Replacements in an antibody Fv designed against ribosomal protein bS16

The target was bacterial small ribosomal subunit protein bS16: MVVIRLSRGGAKDRPFYNVVVTDSRNRRDGRFIERVGFYDPSAKEGAEGVRFKLDRVNHWVGVGAQVSDTVARLLKGYKPAAA

The starting Fv, with heavy (HC) and light (LC) chains each numbered sequentially, was: VH: DVQLQESGPSLVKPSQTLSLTCSVTGDSLRSGQWSWIRKFPGNRLEYMGYVIYTGAAVYNPSLKSRISITRDTSKNQYYLDLNSVTTEDTATYYCANLDFNYWGQGTLVTVSA VL: DIVLTQSPATLSVTPGNSVSLSCRASQSVIIDLHWYQQKSHESPRLLIKYASTLESGIPSRFRGRGRGTRFRLSINSVETEDFGMYFCQQDVTTPTTFGGGTKLEIK

A model of the two together, with the target as the first chain:
Amino acid sequence: MVVIRLSRGGAKDRPFYNVVVTDSRNRRDGRFIERVGFYDPSAKEGAEGVRFKLDRVNHWVGVGAQVSDTVARLLKGYKPAAA
Amino acid sequence: DVQLQESGPSLVKPSQTLSLTCSVTGDSLRSGQWSWIRKFPGNRLEYMGYVIYTGAAVYNPSLKSRISITRDTSKNQYYLDLNSVTTEDTATYYCANLDFNYWGQGTLVTVSA
Amino acid sequence: DIVLTQSPATLSVTPGNSVSLSCRASQSVIIDLHWYQQKSHESPRLLIKYASTLESGIPSRFRGRGRGTRFRLSINSVETEDFGMYFCQQDVTTPTTFGGGTKLEIK
Repeated sequence: MVVIRLSRGGAKDRPFYNVVVTDSRNRRDGRFIERVGFYDPSAKEGAEGVRFKLDRVNHWVGVGAQVSDTVARLLKGYKPAAA
Repeated sequence: DVQLQESGPSLVKPSQTLSLTCSVTGDSLRSGQWSWIRKFPGNRLEYMGYVIYTGAAVYNPSLKSRISITRDTSKNQYYLDLNSVTTEDTATYYCANLDFNYWGQGTLVTVSA
Repeated sequence: DIVLTQSPATLSVTPGNSVSLSCRASQSVIIDLHWYQQKSHESPRLLIKYASTLESGIPSRFRGRGRGTRFRLSINSVETEDFGMYFCQQDVTTPTTFGGGTKLEIK
């Protein structure tokens, strides 16, 4: 099953995440197919902390990839930055 | 560990297709993004695009009409084709992995009549 | 495209002194900003990933900082092996882009 989920990086007390396309059986922080976004949960109030490559996300959803609950929540609130 | 190596012709004539191969050892093309980057005279770097194991590719829009990046997972190789080259395509061409922590040694391609 | 502007273009330094290199982005890249060193006739070498995380095997005299549109690479007590080109790179927005580079040279 192909899924879009978070893959953790960064320091123990200051994590960041890549949004990745991977097989659901792979380890969370292991191998993946494609990086399609970035999430910094440490972003201060009002600061931008998430960015999606929406064309890549939409492609994978369109071919049947599942979206993790966390990524779905981030997508629901996501407003692309102005050009 | 992981090694990438570019190969192909060092001289290409204008209007022809520039074709390069990246051979990967120590990792599998069945995961990750596999990129091409070039460095022009004067030290300007340009990201060209990547391919994933399915054969899907994402290109720099500035090259979209001329570029093709493909792969052969059984040979663990991926390829660059750049069509209709001009002298402005003279550059050192690099292959690199997703995180850009492994790069090939680079190959200089000169486009000249 | 996100334009990354590096300054200064050239920085002359005596070994043992410290330096700071600037990278400014035309739009926020959050912390998805990476630094590379390239010596003559070599491939780029990743130094700093995600603004401040030191890549494995890179000396601790290298330090990155910044967020949003303003980033700096610091080299404490420059060594002779540090001379060469330094590039910043973002991948928060397609296409991935690089800065124009800073040349670090011996004074």

Every structure and binding verdict here came from computation, and none was measured.

The first step put asparagine in place of LC Ile30, a CDR-L1 residue that lay against the target's Phe38, Glu48, Gly49 and Val50. By the model, the variant was far less likely to bind, so the starting Fv remained the working design. No reliable binding arrangement emerged, suggesting that this patch needed a compact hydrophobic partner.

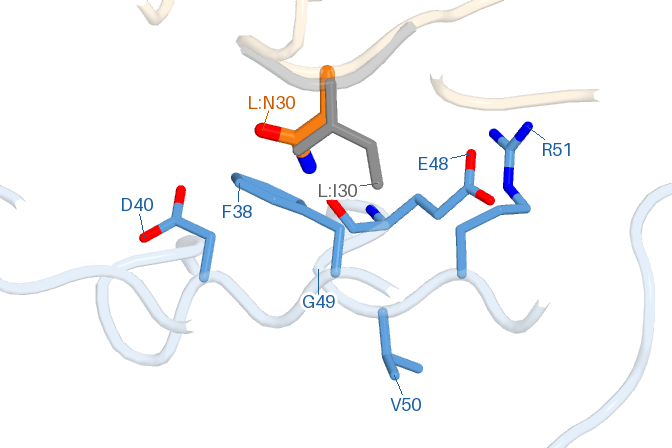
Asparagine (orange) in place of LC Ile30 (gray), overlaid on the earlier pose, with target Phe38, Glu48, Gly49 and Val50 in blue. The close-ups each come from a single predicted structure, whose polar contacts are dashed; the description keeps to bonds found in a majority of the models.

Next came alanine in place of LC Asp32, which formed a salt bridge from CDR-L1 to target Arg35. This was expected to reduce affinity sharply and was dropped. The Fv could not be placed with confidence, perhaps because nothing in this version made up for the lost charge pairing.

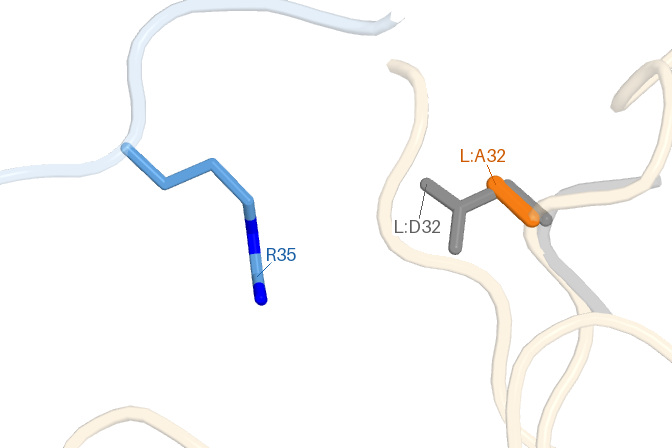
Alanine in place of LC Asp32, with target Arg35.

The third step put serine in place of HC Leu98, which rested on target Phe32 from CDR-H3. The model made this variant far more likely to bind, and it became the working design. Serine still touched Phe32, while HC Ser31 stopped packing against target Arg31. Those contacts did not explain the gain, though a small polar residue may have fitted the loop better.

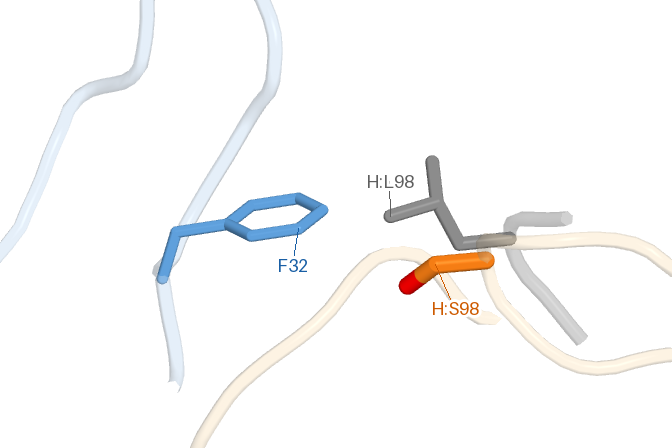
Serine in place of HC Leu98, with target Phe32.

Leucine then went in place of LC Tyr50, whose side chain reached from CDR-L2 to target Phe16 and Phe38 and hydrogen-bonded to Asn18. Predicted affinity fell steeply, so tyrosine stayed. Leucine retained only the Phe16 contact, probably because spanning this site took both a broad ring and a hydroxyl.

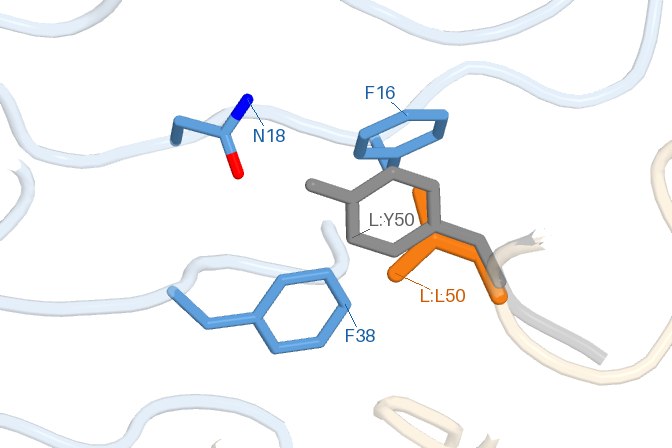
Leucine in place of LC Tyr50, with target Phe16, Asn18 and Phe38.

In CDR-H1, tryptophan was tried in place of HC Gly32, which shared a backbone hydrogen bond with target Phe32. Binding became much less likely in the model, and glycine was kept. The backbone bond survived and the indole leaned on target Arg31, but HC Ser31 lost a hydrogen bond to that arginine. The bulk may have disturbed the loop's fit.

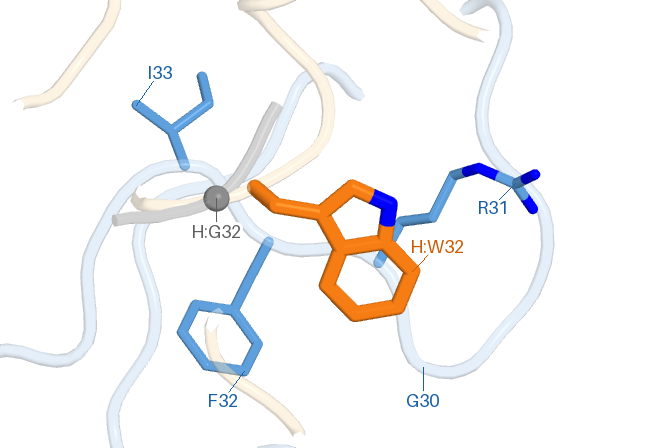
Tryptophan in place of HC Gly32, with target Arg31 and Phe32.

The sixth step put methionine in place of HC Ser98, the CDR-H3 neighbor of target Phe32. A large reduction in affinity was expected, so serine remained. Methionine also touched Phe32, and HC Ser31 again packed against target Arg31, as it had with leucine at HC 98. Larger hydrophobic residues seemed poorly suited here.

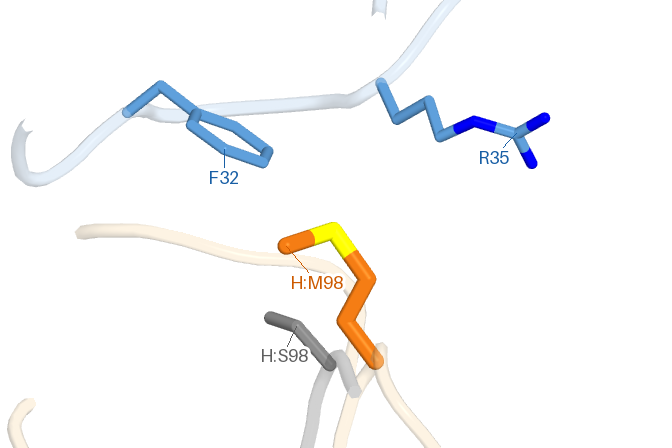
Methionine in place of HC Ser98, with target Phe32 and Arg35.

Glycine in place of LC Asp91 changed a CDR-L3 residue that held target Arg35 and Lys53 through salt bridges and backbone hydrogen bonds. The variant was less likely to bind, by the model, and was set aside. Glycine kept only the backbone bond to Arg35, and LC Thr93 lost its hydrogen bond to target Arg51. Removing the side chain may have loosened the loop.

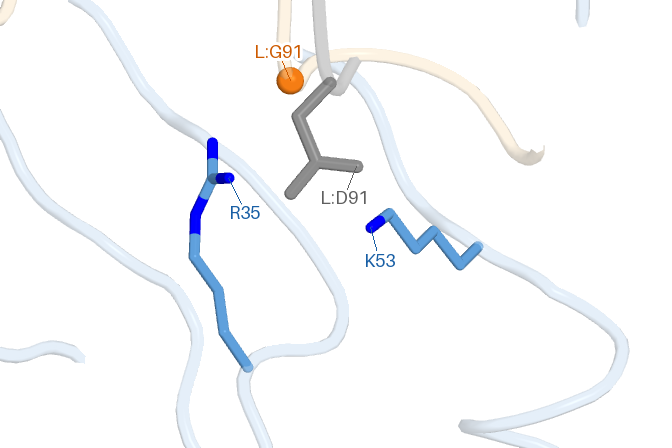
Glycine in place of LC Asp91, with target Arg35 and Lys53.

Asparagine was then tried in place of LC Asp91, the same partner of target Arg35 and Lys53. Predicted affinity was essentially unchanged, and the working design kept aspartate. Like glycine, asparagine held only the backbone bond to Arg35, which suggested that side-chain size or loop shape mattered more than charge.

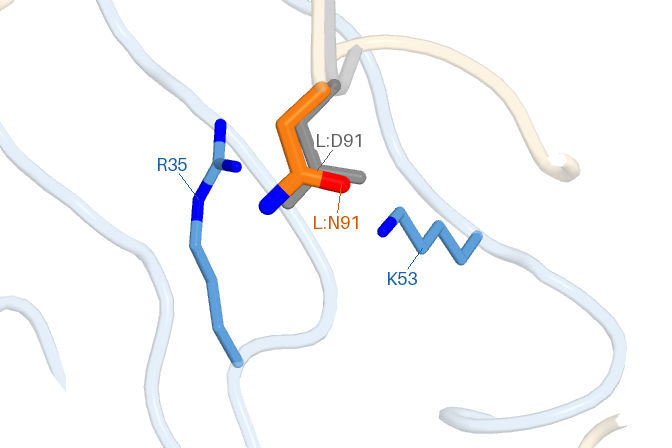
Asparagine in place of LC Asp91, with target Arg35 and Lys53.

The ninth step put phenylalanine in place of LC Val92, which sat against target Arg51 from CDR-L3. The model judged binding far less likely, and valine stayed. There was no dependable complex to inspect, but the ring may have been too large for the space.

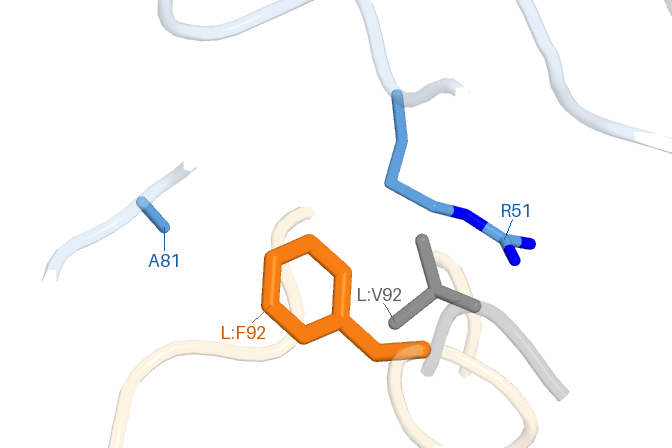
Phenylalanine in place of LC Val92, with target Arg51 and Ala81.

In CDR-H2, arginine went in place of HC Ile52, which contacted target Glu34 and Trp60. The replacement was expected to reduce affinity greatly and was discarded. The binding mode became uncertain. Any attraction to Glu34 apparently could not substitute for isoleucine's close nonpolar fit.

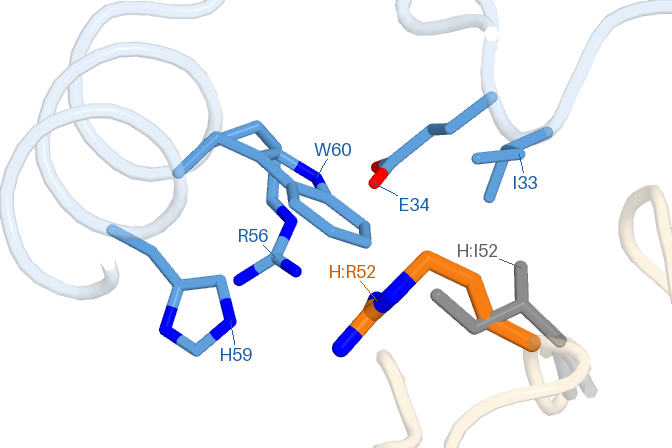
Arginine in place of HC Ile52, with target Glu34, Arg56 and Trp60.

Tryptophan in place of HC Ile52 came next, at the same contact with target Glu34 and Trp60. This variant too was far less likely to bind, by the model, and isoleucine remained. No convincing complex formed, so hydrophobicity without the matching shape seemed insufficient.

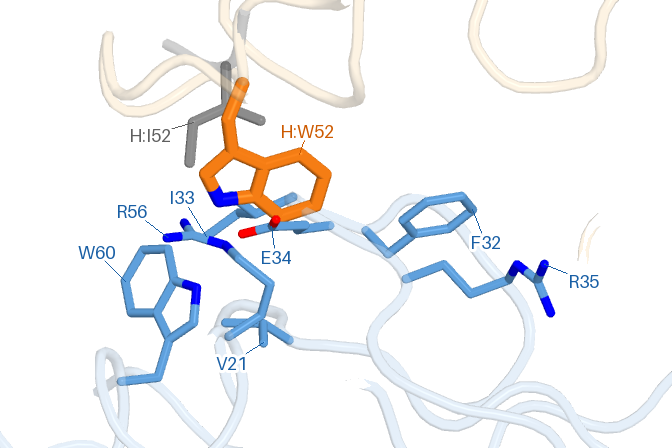
Tryptophan in place of HC Ile52, overlaid on the earlier pose, with target Ile33, Glu34 and Trp60.

The twelfth step put tyrosine in place of LC Ser28, whose backbone in CDR-L1 hydrogen-bonded to target Arg51. Binding was about as likely as before in the model, so serine stayed. Tyrosine preserved that bond and reached target Glu48. However, LC Arg67 let go of target Ala43 and the Glu48 backbone, and LC Thr93 released Arg51, so gains and losses may have canceled.

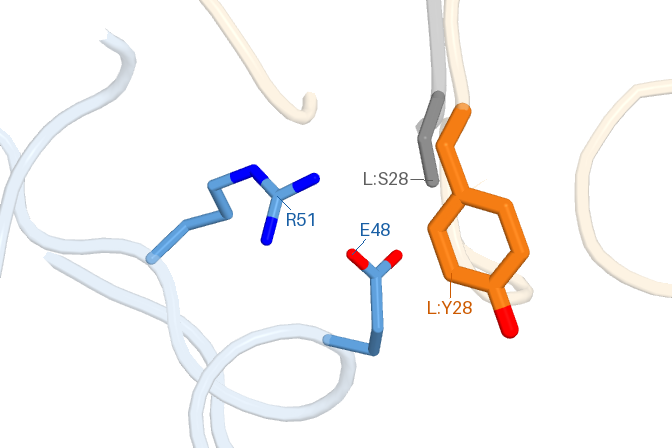
Tyrosine in place of LC Ser28, with target Glu48 and Arg51.

Alanine then went in place of LC Asp32, the CDR-L1 salt-bridge partner of target Arg35. It was expected to enhance affinity and joined the working design. Alanine made no lasting contact, and LC Asp91 lost its salt bridge to target Lys53, but Arg35 gained a salt bridge from HC Asp99 and a backbone hydrogen bond from HC Ser98. The only sequence difference from the second step was that serine, which apparently let CDR-H3 take over the arginine.

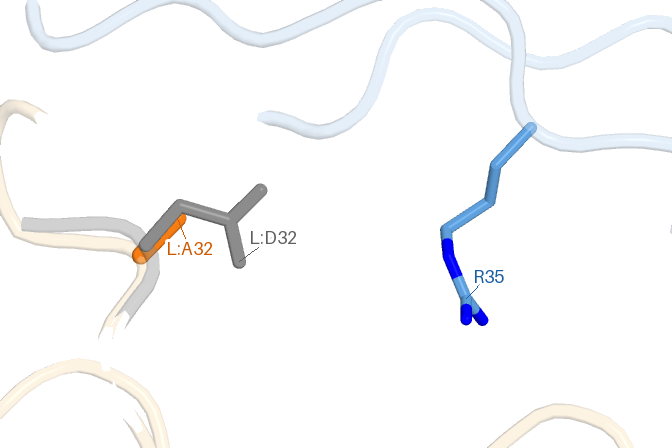
Alanine in place of LC Asp32, with target Arg35.

The following step put aspartate in place of HC Tyr50, a CDR-H2 residue that both pressed against and hydrogen-bonded to target Glu34. Expected affinity dropped sharply, and tyrosine was retained. The model found no trustworthy placement, plausibly because the ring was gone and a negative charge now faced the glutamate.

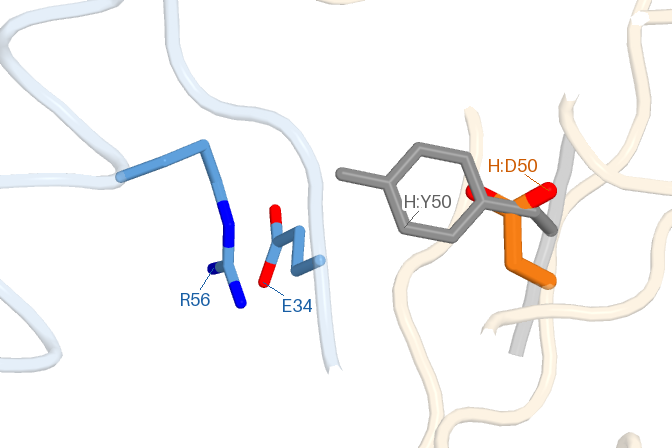
Aspartate in place of HC Tyr50, with target Glu34 and Arg56.

Arginine was tried in place of LC Ile30, which by then touched target Phe38, Asp40, Glu48, Gly49 and Val50. By the model, this made binding much less likely, so isoleucine stayed. Arginine met target Phe16, Asp40 and Glu48, forming a salt bridge to Asp40 and a hydrogen bond to the Glu48 backbone. Some new packing appeared elsewhere, but neither LC 30 nor LC Ile31 still touched Phe38, LC Ser28 lost target Arg51, and HC Val58 lost target Arg56. The polar gains seemingly could not repay the disturbed hydrophobic fit.

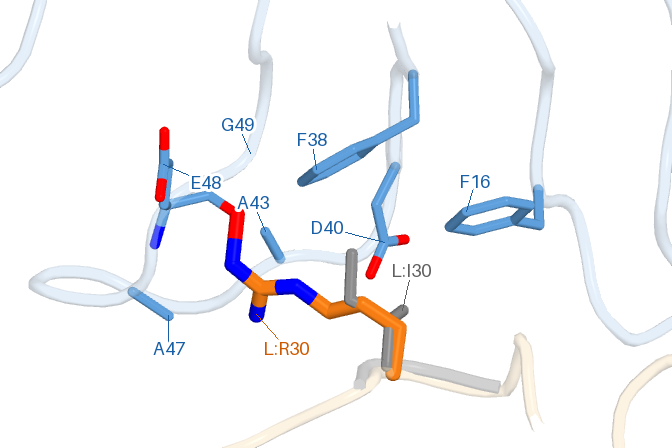
Arginine in place of LC Ile30, with the earlier binder overlaid on the new pose beside target Phe16, Phe38, Asp40 and Glu48.

Tryptophan went in place of HC Ser31, which hydrogen-bonded from CDR-H1 to target Arg31. The variant was more likely to bind, by the model, and became the working design. The indole spread across target Asp23, Asn26, Arg31, Phe32 and Ile33. That broad contact probably outweighed losing serine's hydrogen bond and a salt bridge between HC Asp27 and target Arg31.

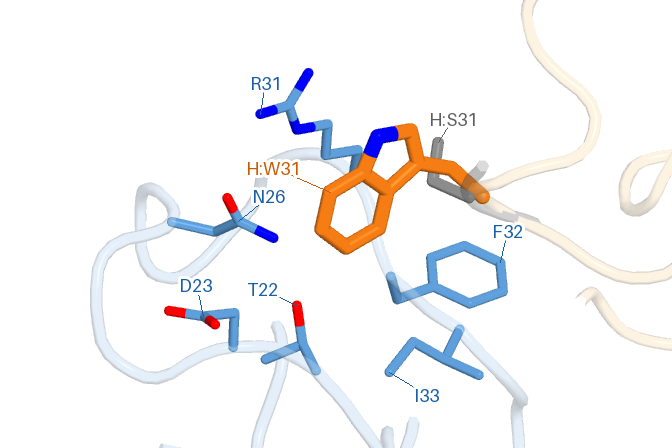
Tryptophan in place of HC Ser31, with target Asp23, Asn26, Arg31, Phe32 and Ile33.

Asparagine was then put in place of HC Ile52, at this point nestled against target Ile33, Glu34 and Trp60. A large loss of affinity was predicted, and isoleucine was kept. The complex could not be modelled reliably, suggesting that modest size was not enough without nonpolar character.

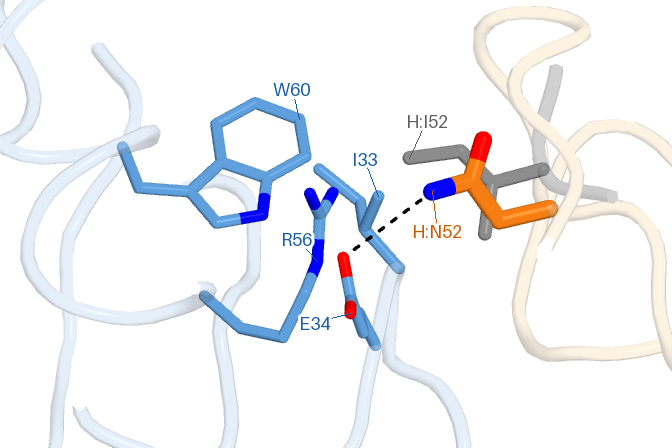
Asparagine in place of HC Ile52, with target Ile33, Glu34 and Trp60.

The best design overall carried tryptophan in place of HC Ser31, serine in place of HC Leu98 and alanine in place of LC Asp32. By the model, it was far more likely to bind than the starting Fv, and its interface was predicted with confidence.

Its sequence was: VH: DVQLQESGPSLVKPSQTLSLTCSVTGDSLRWGQWSWIRKFPGNRLEYMGYVIYTGAAVYNPSLKSRISITRDTSKNQYYLDLNSVTTEDTATYYCANSDFNYWGQGTLVTVSA VL: DIVLTQSPATLSVTPGNSVSLSCRASQSVIIALHWYQQKSHESPRLLIKYASTLESGIPSRFRGRGRGTRFRLSINSVETEDFGMYFCQQDVTTPTTFGGGTKLEIK

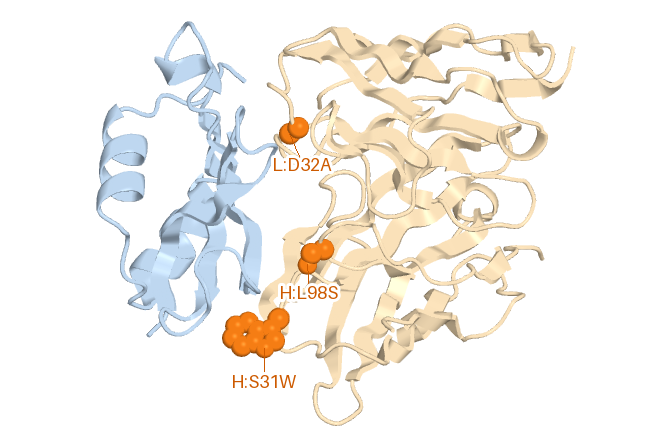
The whole final complex, with the target pale blue, the binder pale orange and the side chains that differ from the start as orange spheres.

Along the target's Arg31 to Arg35 stretch, the predictions favored a broad aromatic at HC 31, glycine at HC 32, tyrosine at HC 50 for Glu34, and isoleucine at HC 52 against Ile33, Glu34 and Trp60. Target Arg35 was best served by a small serine at HC 98 alongside HC Asp99 and LC Asp91. Alanine at LC 32 helped only with that serine present. LC 91 tolerated asparagine, though this was tested only while LC Asp32 remained.

Around target Phe16 and Phe38, the predictions favored isoleucine at LC 30 and tyrosine at LC 50, with a compact valine at LC 92 against target Arg51. They disfavored polar or charged replacements at LC 30 and HC 52, added bulk at HC 32, HC 52, HC 98 and LC 92, glycine at LC 91, and the loss of either chain's Tyr50.